Substitutions in a minibinder against a bacterial Fe3+-siderophore ABC transporter protein

The target is a bacterial Fe3+-siderophore ABC transporter protein: MRVVSMVPSWTETLIAAGVDVVGRTKFCIHPAARVADVPVVGGTKKINWDKLRALDADLLLLDKEENPREMAEQSPIAVYASHVRSIDDVAPELAALSGRLDARPTAPTALVDLAERWRRVCVRPAERSPRALHELPGVLEWVERPGPHVDRLVYLIWRDPWMAVGPRTFIGSMLARLGFGAAHVTQNEKYPVVDLGAFDAARTLLCFSSEPYPFARYPEVMRQPGFGGAALVDGEVFSWFGVRALEFLERSIGDA

The starting minibinder is: MTEEEQGKEEVRELVRDIREGKDDPLYLLRGIAEVLYEMEELHARDPSFDYEGFENFVKEALNQ

A model of the two together, with the target as the first chain:
Amino acid sequence: MRVVSMVPSWTETLIAAGVDVVGRTKFCIHPAARVADVPVVGGTKKINWDKLRALDADLLLLDKEENPREMAEQSPIAVYASHVRSIDDVAPELAALSGRLDARPTAPTALVDLAERWRRVCVRPAERSPRALHELPGVLEWVERPGPHVDRLVYLIWRDPWMAVGPRTFIGSMLARLGFGAAHVTQNEKYPVVDLGAFDAARTLLCFSSEPYPFARYPEVMRQPGFGGAALVDGEVFSWFGVRALEFLERSIGDA
Amino acid sequence: MTEEEQGKEEVRELVRDIREGKDDPLYLLRGIAEVLYEMEELHARDPSFDYEGFENFVKEALNQ
């Protein structure tokens, strides 16, 4: 079965599972050596339908959080549309994909194995003791390391305006599973526009996601006055649900 | 319509969708980042293109 994936997390996952991925978006960049020869058919929000038709693919793989509904509706080929909103959704979606891709004996087994690994990292006993914020995994660069009195974090994905993530997001589920749910402060909205002045700065770590906003290009932006800490964090391991995010979780939630 | 004009129209549509709550804002912001990437590519091909002005357009659109 020949698959076009419009979802970077699925592209990474399917390639790792040995699925024949014949089309991708330009943002499906992992694993770099394996995707280099996979034709680009568009971006997250747009697809070149003529390029898609030329690939003679069997399945268009989408996600309802990431791709517009119109893309599914306009597709000239069969569609699978996942709905991944939390780390808890990943294993069920992998199981469903395994059933959909059953024309290949080895790919269903690999997807079931990945689903089991995702299930294990999502096992719910883990209201553990809160972790100190200087232990936050996934940090690409500490702009300012938090001291012991810094016990709140805000996860930022954009500036002008400042936009944060709330607890009921995929990123929020990652933070909670890693032991930082209690420290994760923000409004109830999933992706609120925030005023940095509304936070208790001296107690707050600002986590600047490496994507979608390219905070790494603007280090002066990450130096916000009065905040008890600041870090550039790997937005891919926090917001993607591919193999690298799975491996990140497996390493970061510790040995049981 | 020029590449710049197409990019601006796409940003306006994405910002409208954010404000109307139609799609998940994280992925709409990724859409805006995609447009910014395309405009960087345009600037690389045509250094006279005002990429900083385009960035300011995006900032203003999101702050309305």

None of these binders has been made or tested, so all structures and binding effects are predictions.

Step 1 applies E10D/E55P to the start, our first parent (the best design so far). Binder Glu10 grazes target Lys46, and Glu55 hydrogen bonds to target Tyr218. The predicted verdict is weaker binding. Asp10 forms a salt bridge with Lys46, but Pro55 loses the hydrogen bond and may distort helix 3.

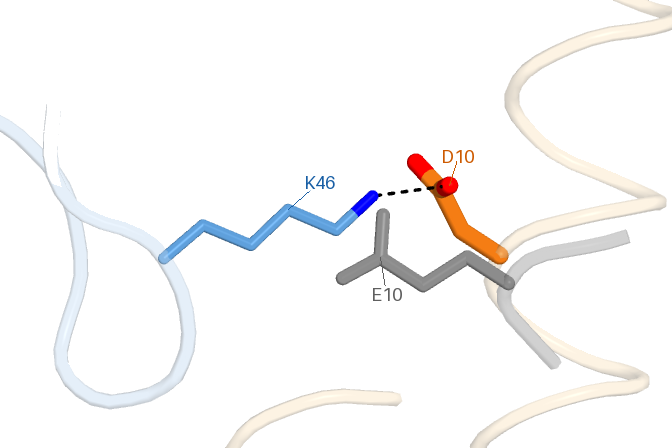
E10D beside target Lys46, with the old side chain gray, the new one orange and the target blue. Each close-up shows one of several predicted models, with close polar atoms joined by dashes; some don't hold up in repeat predictions, and the text doesn't count them.

Step 2 is K22E/Y27Q. Binder Lys22 has no lasting target contact, while Tyr27 rests against target Glu65 and Glu66. Predicted binding resembles the parent's. Gln27 keeps both neighbors and adds hydrogen bonds to target Lys45 and Glu66, perhaps compensating for the missing ring. Neither substitution is kept.

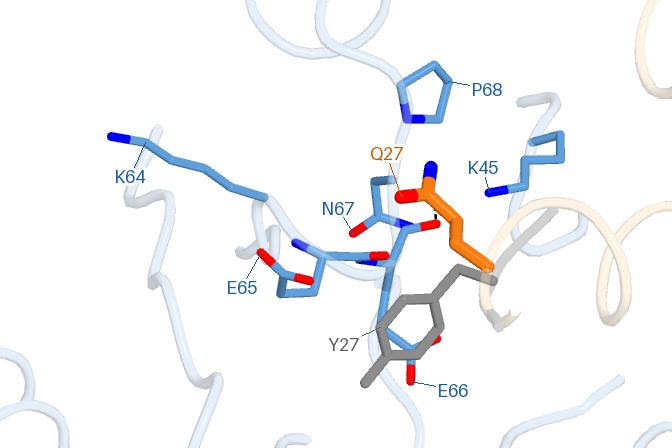
Y27Q with target Lys45, Glu65 and Glu66.

Step 3 is R19K/D24N. Binder Arg19 is off the interface; Asp24 touches target Tyr191 and pairs with Lys190, but sits near acidic Glu65. Predicted binding improves, making this the parent. Asn24 gives up the salt bridge and hydrogen bonds to Tyr191. Relief of charge repulsion is plausible, though the two substitutions are not separated.

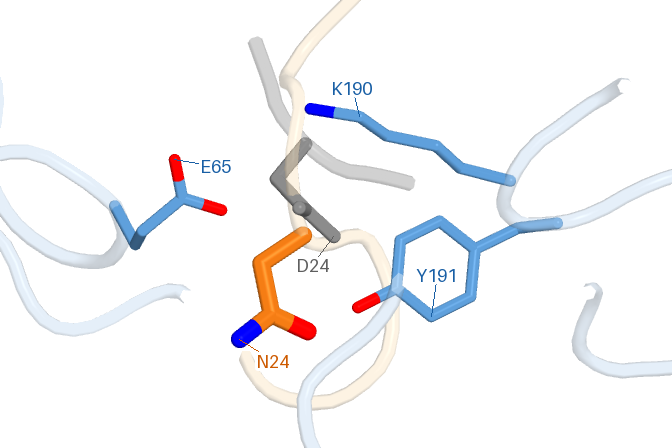
D24N with target Glu65, Lys190 and Tyr191.

Step 4 is E34S, in helix 2, where Glu34 lies against target Phe27. The computed verdict is better binding, and Ser34 is carried forward. Serine keeps that contact, so a small neutral group may suit the aromatic neighbor better than a carboxylate does.

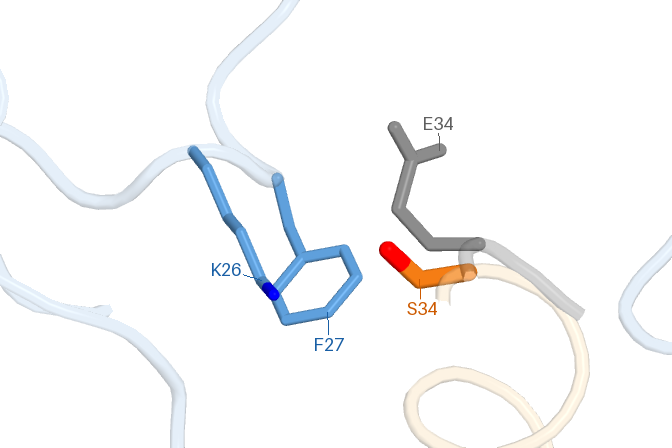
E34S with target Lys26 and Phe27.

Step 5 is E13M/L29W. Binder Glu13 pairs with target Lys46, and Leu29, in helix 2, nestles among target Ile157, Trp158, Met163 and Pro212. Predicted binding trails the parent's by far. Met13 touches Lys46 without a salt bridge, Trp29 loses Ile157, and binder Leu62 comes off Trp158. The indole may be too bulky for this hydrophobic patch.

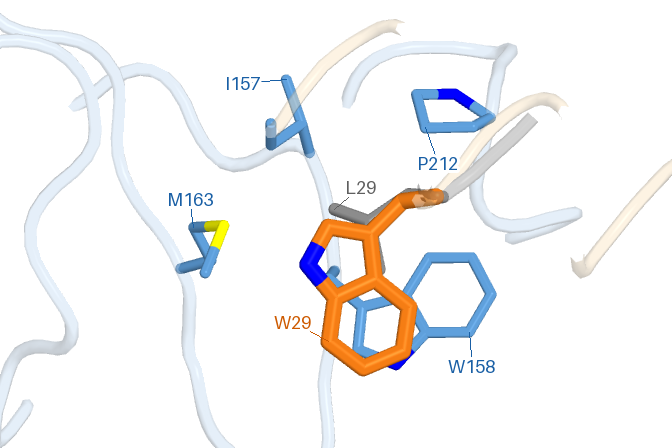
L29W with target Ile157, Trp158, Met163 and Pro212.

Step 6, Y27F, removes the hydroxyl from the binder ring lying against target Glu65 and Glu66. Modelled binding holds steady, and the parent stays. Phenylalanine touches both glutamates too, suggesting that the hydroxyl adds little.

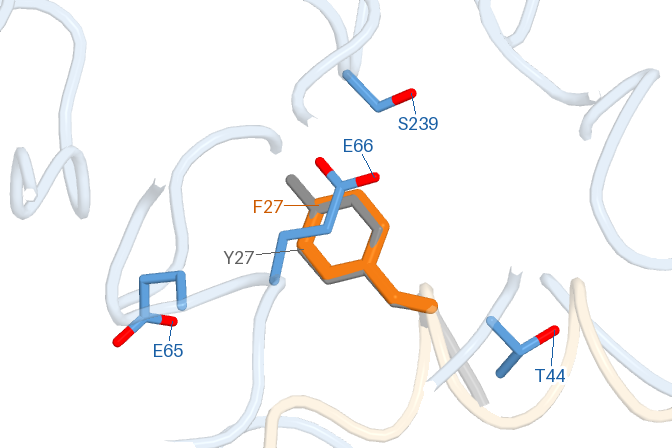
Y27F with target Glu65 and Glu66.

Step 7 is L29W/K59R. Binder Leu29 occupies the hydrophobic patch, and Lys59 touches target Asp160. The predicted verdict is much weaker binding. Arg59 gains a salt bridge to Asp160, but Trp29 and binder Leu26 both lose target Ile157. Tryptophan, shared with step 5, is the likelier cause.

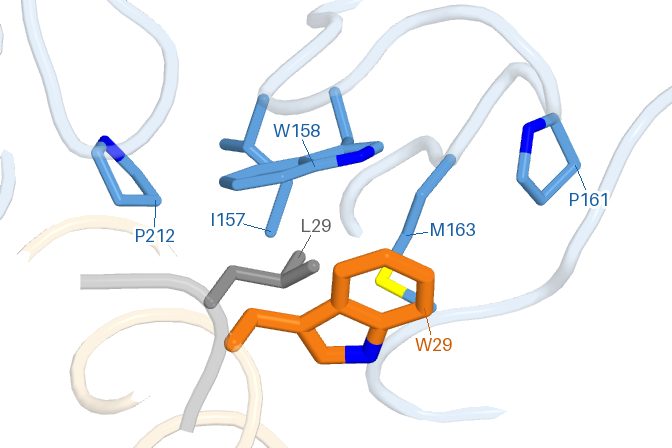
L29W with target Ile157, Trp158, Pro161 and Met163.

Step 8 is L28F, at a helix 2 leucine touching target Lys45. Computed binding falls far behind the parent's. Phe28 still touches Lys45, and the contacts do not explain the drop.

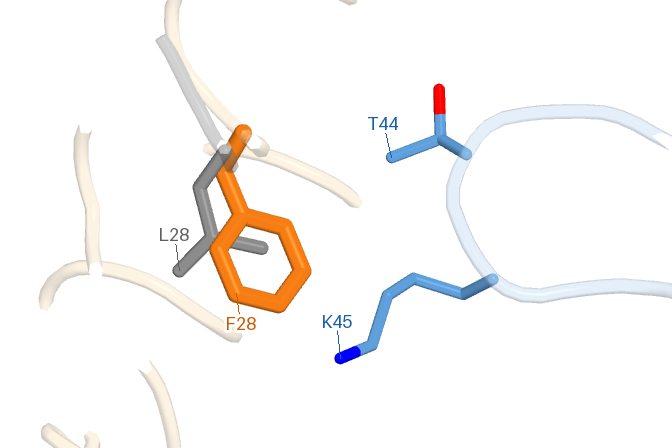
L28F with target Thr44 and Lys45.

Step 9 is L29S/R30M. Next to binder Leu29 in its patch, Arg30 leans on target Phe27 and pairs with Glu66. Predicted binding deteriorates sharply. Ser29 loses target Ile157 and Met163, Met30 loses the salt bridge, and the binder shifts position. Serine is probably too small and polar to anchor the helix.

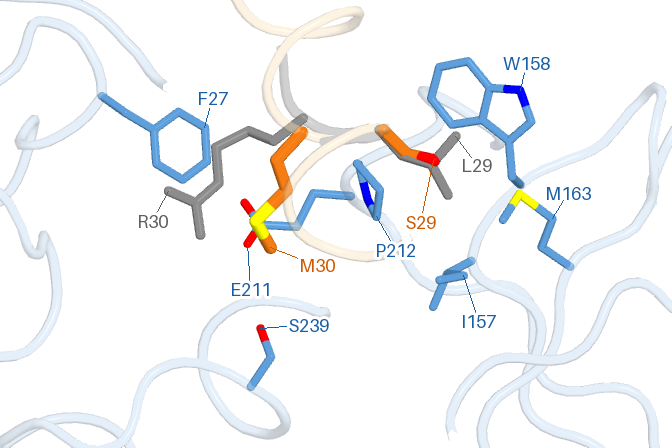
L29S/R30M with target Phe27, Ile157, Trp158, Met163 and Pro212.

Step 10 is N24D/P25A. Both binder residues touch target Tyr191, and Asn24 hydrogen bonds to it and to Glu65. The modelled verdict is steady binding, so the parent stays. Both replacements keep Tyr191, while Asp24 again pairs with target Lys190 near Glu65. That cautions against crediting step 3 to charge relief alone.

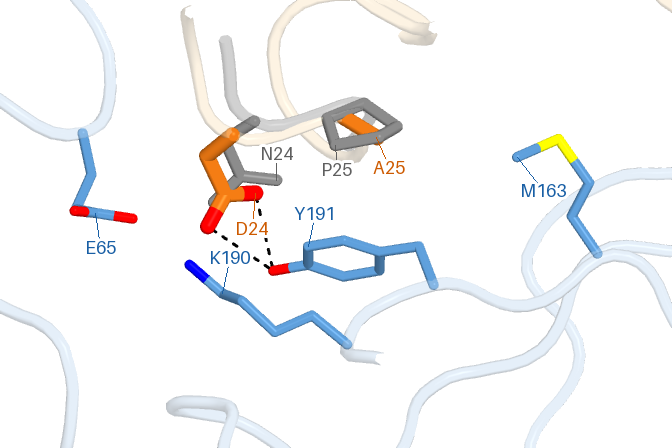
N24D/P25A with target Glu65, Lys190 and Tyr191.

Step 11 is E40N/L62K. Binder Glu40 pairs with target Arg217, and Leu62, in helix 3, covers target Trp158 and Pro161. Expected binding is far below the parent's. Asn40 only brushes Arg217, and Lys62 brings a charge to two nonpolar rings. Either could be costly.

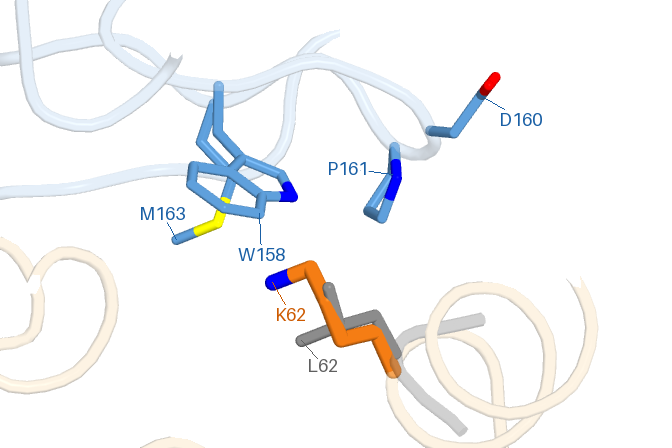
L62K with target Trp158, Asp160 and Pro161.

Step 12 is Y27R/L62I. Binder Tyr27 meets target Glu65 and Glu66, and Leu62 meets Trp158 and Pro161. Predicted binding deteriorates. Arg27 hydrogen bonds to the target backbone at Thr44 and Glu66, and Ile62 keeps its partners, but binder Asp23 and Leu28 lose target Lys45. That rearrangement, or isoleucine's branched shape in a helix, may be responsible.

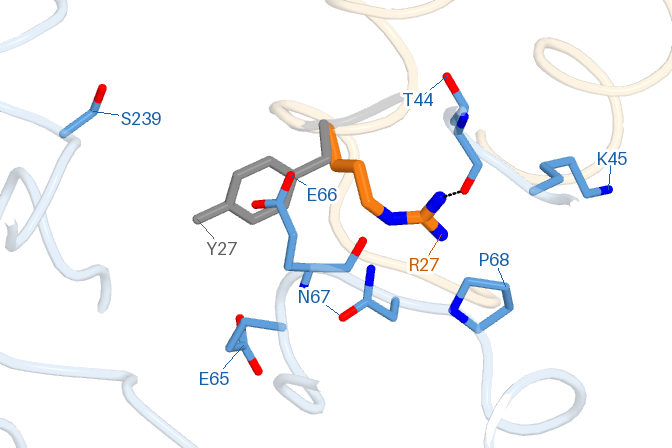
Y27R with target Thr44, Lys45, Glu65 and Glu66.

Step 13, L29I/L62H, changes two binder leucines that touch target Trp158. The computed verdict is much poorer binding. Ile29 retains its neighbors, whereas His62 loses Trp158 and binder Leu26 loses target Ile157. Looser hydrophobic packing is a likely reason, and either substitution could contribute.

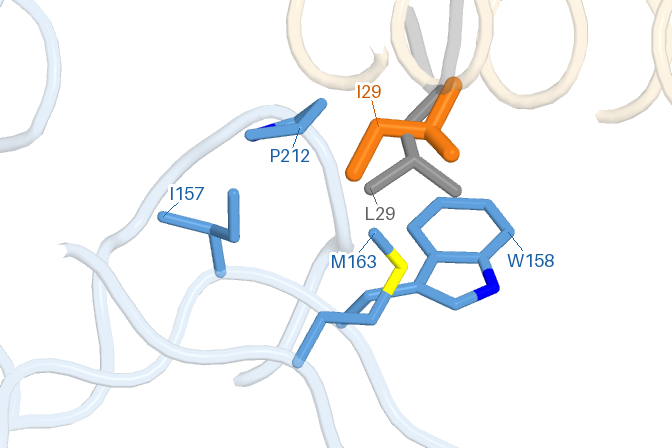
L29I with target Ile157, Trp158, Met163 and Pro212.

Step 14 is D23G/K59V. Asp23, in a binder loop, pairs with target Lys45, and Lys59 touches target Asp160. Predicted binding surpasses the parent's, and both substitutions are kept. Gly23 loses the salt bridge, Val59 stays against Asp160, and binder Leu26 now reaches target Ile171. Glycine may let the loop settle differently, but its effect is not isolated.

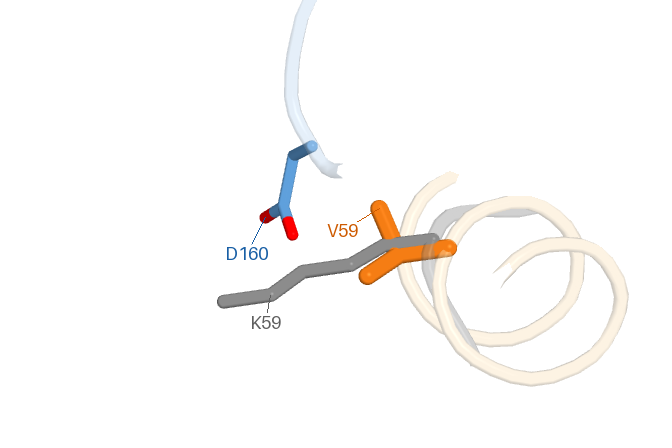
K59V with target Asp160.

Step 15 is R30T/L36M. Binder Arg30 contacts target Phe27 and Glu66, and Leu36 rests on target Trp158. Modelled binding holds steady, leaving the parent in place. Thr30 keeps Phe27 and Met36 keeps Trp158, so the lost Glu66 salt bridge appears dispensable.

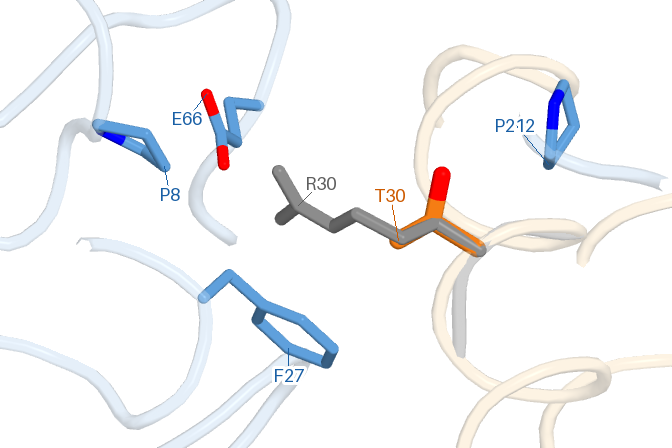
R30T with target Phe27, Glu66 and Pro212.

Step 16 is D17Y/L26P. Binder Asp17 pairs with target Lys45, and Leu26 fits against target Ile157, Ile171 and Pro212. The predicted verdict is worse binding. Tyr17 touches Lys45 without pairing charges, and Pro26 trades Ile171 and Pro212 for target Tyr191. Both losses could matter.

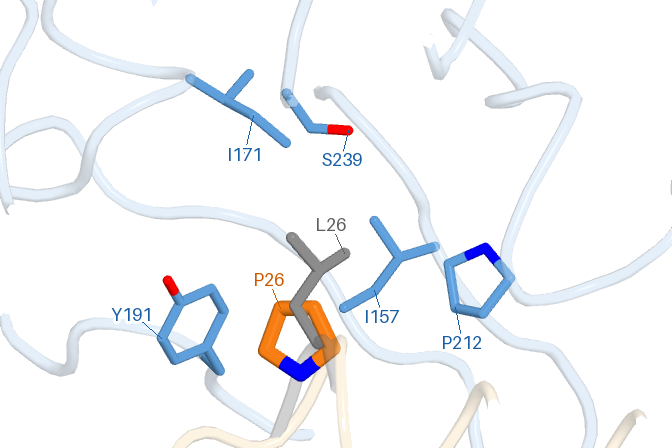
L26P with target Ile157, Ile171, Tyr191 and Pro212.

Step 17 is L28H, where binder Leu28 now only skims target Thr44. Predicted binding is close to the parent's, and leucine stays. His28 just reaches target Lys45, consistent with a peripheral position in this parent, though phenylalanine's earlier cost remains unexplained.

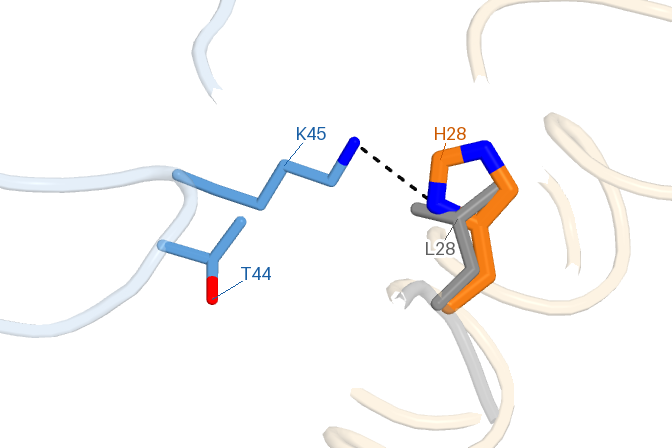
L28H with target Thr44 and Lys45.

Step 18 is G31D/N63S. Binder Gly31 grazes target Phe27 and Thr44, while Asn63 hydrogen bonds to target Asp160 and touches Pro161. Computed binding holds steady, and neither is kept. Asp31 meets Phe27 and hydrogen bonds to Thr44, while Ser63 loses Asp160, so gain and loss may cancel.

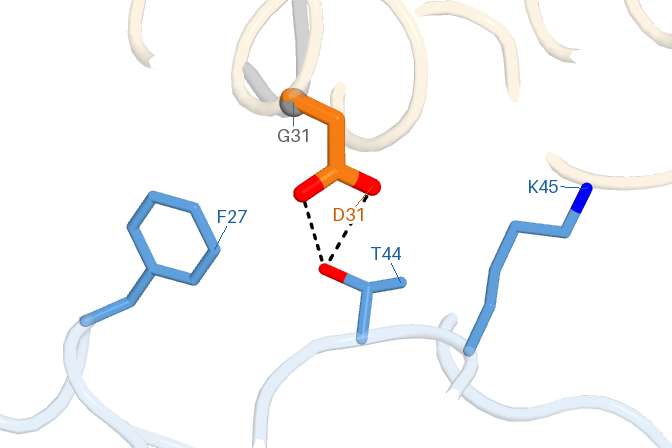
G31D with target Phe27, Thr44 and Lys45.

The best design comes from step 14, carries R19K/D23G/D24N/E34S/K59V and is predicted to bind far better than the start: MTEEEQGKEEVRELVRDIKEGKGNPLYLLRGIASVLYEMEELHARDPSFDYEGFENFVVEALNQ

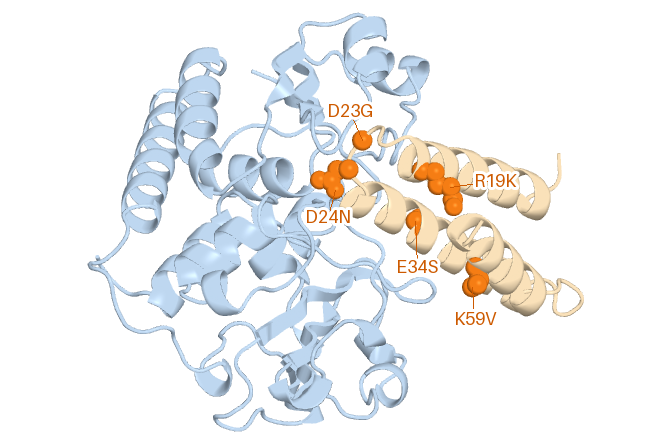
The final complex, with the target pale blue, the binder pale orange and side chains that differ from the start as orange spheres.

The predictions favor a hydrophobic binder face against the target patch around Ile157, Trp158 and Pro212. Binder Leu26, Leu29 and Leu62 appear to carry it, with Ile32, Ala33 and Leu36 also surrounding Trp158. Leucine is the safest choice at 29 and 62, since every variant changing either loses predicted binding, although always with a second substitution present. Methionine seems acceptable at 36.

Around that core, the predictions favor small, neutral Ser34 beside target Phe27, Asn24 together with Lys19, and Gly23 together with Val59. The best model keeps acidic binder residues 17, 38 and 40 opposite target Lys45, Lys26 and Arg217, respectively, yet adding a salt bridge does not reliably help. Binder position 27 tolerates phenylalanine or glutamine, and 30 tolerates threonine. The predictions argue against phenylalanine at 28 and, from paired substitutions, against proline at 26 or 55, much larger or smaller side chains at 29, and charged or polar ones at 62.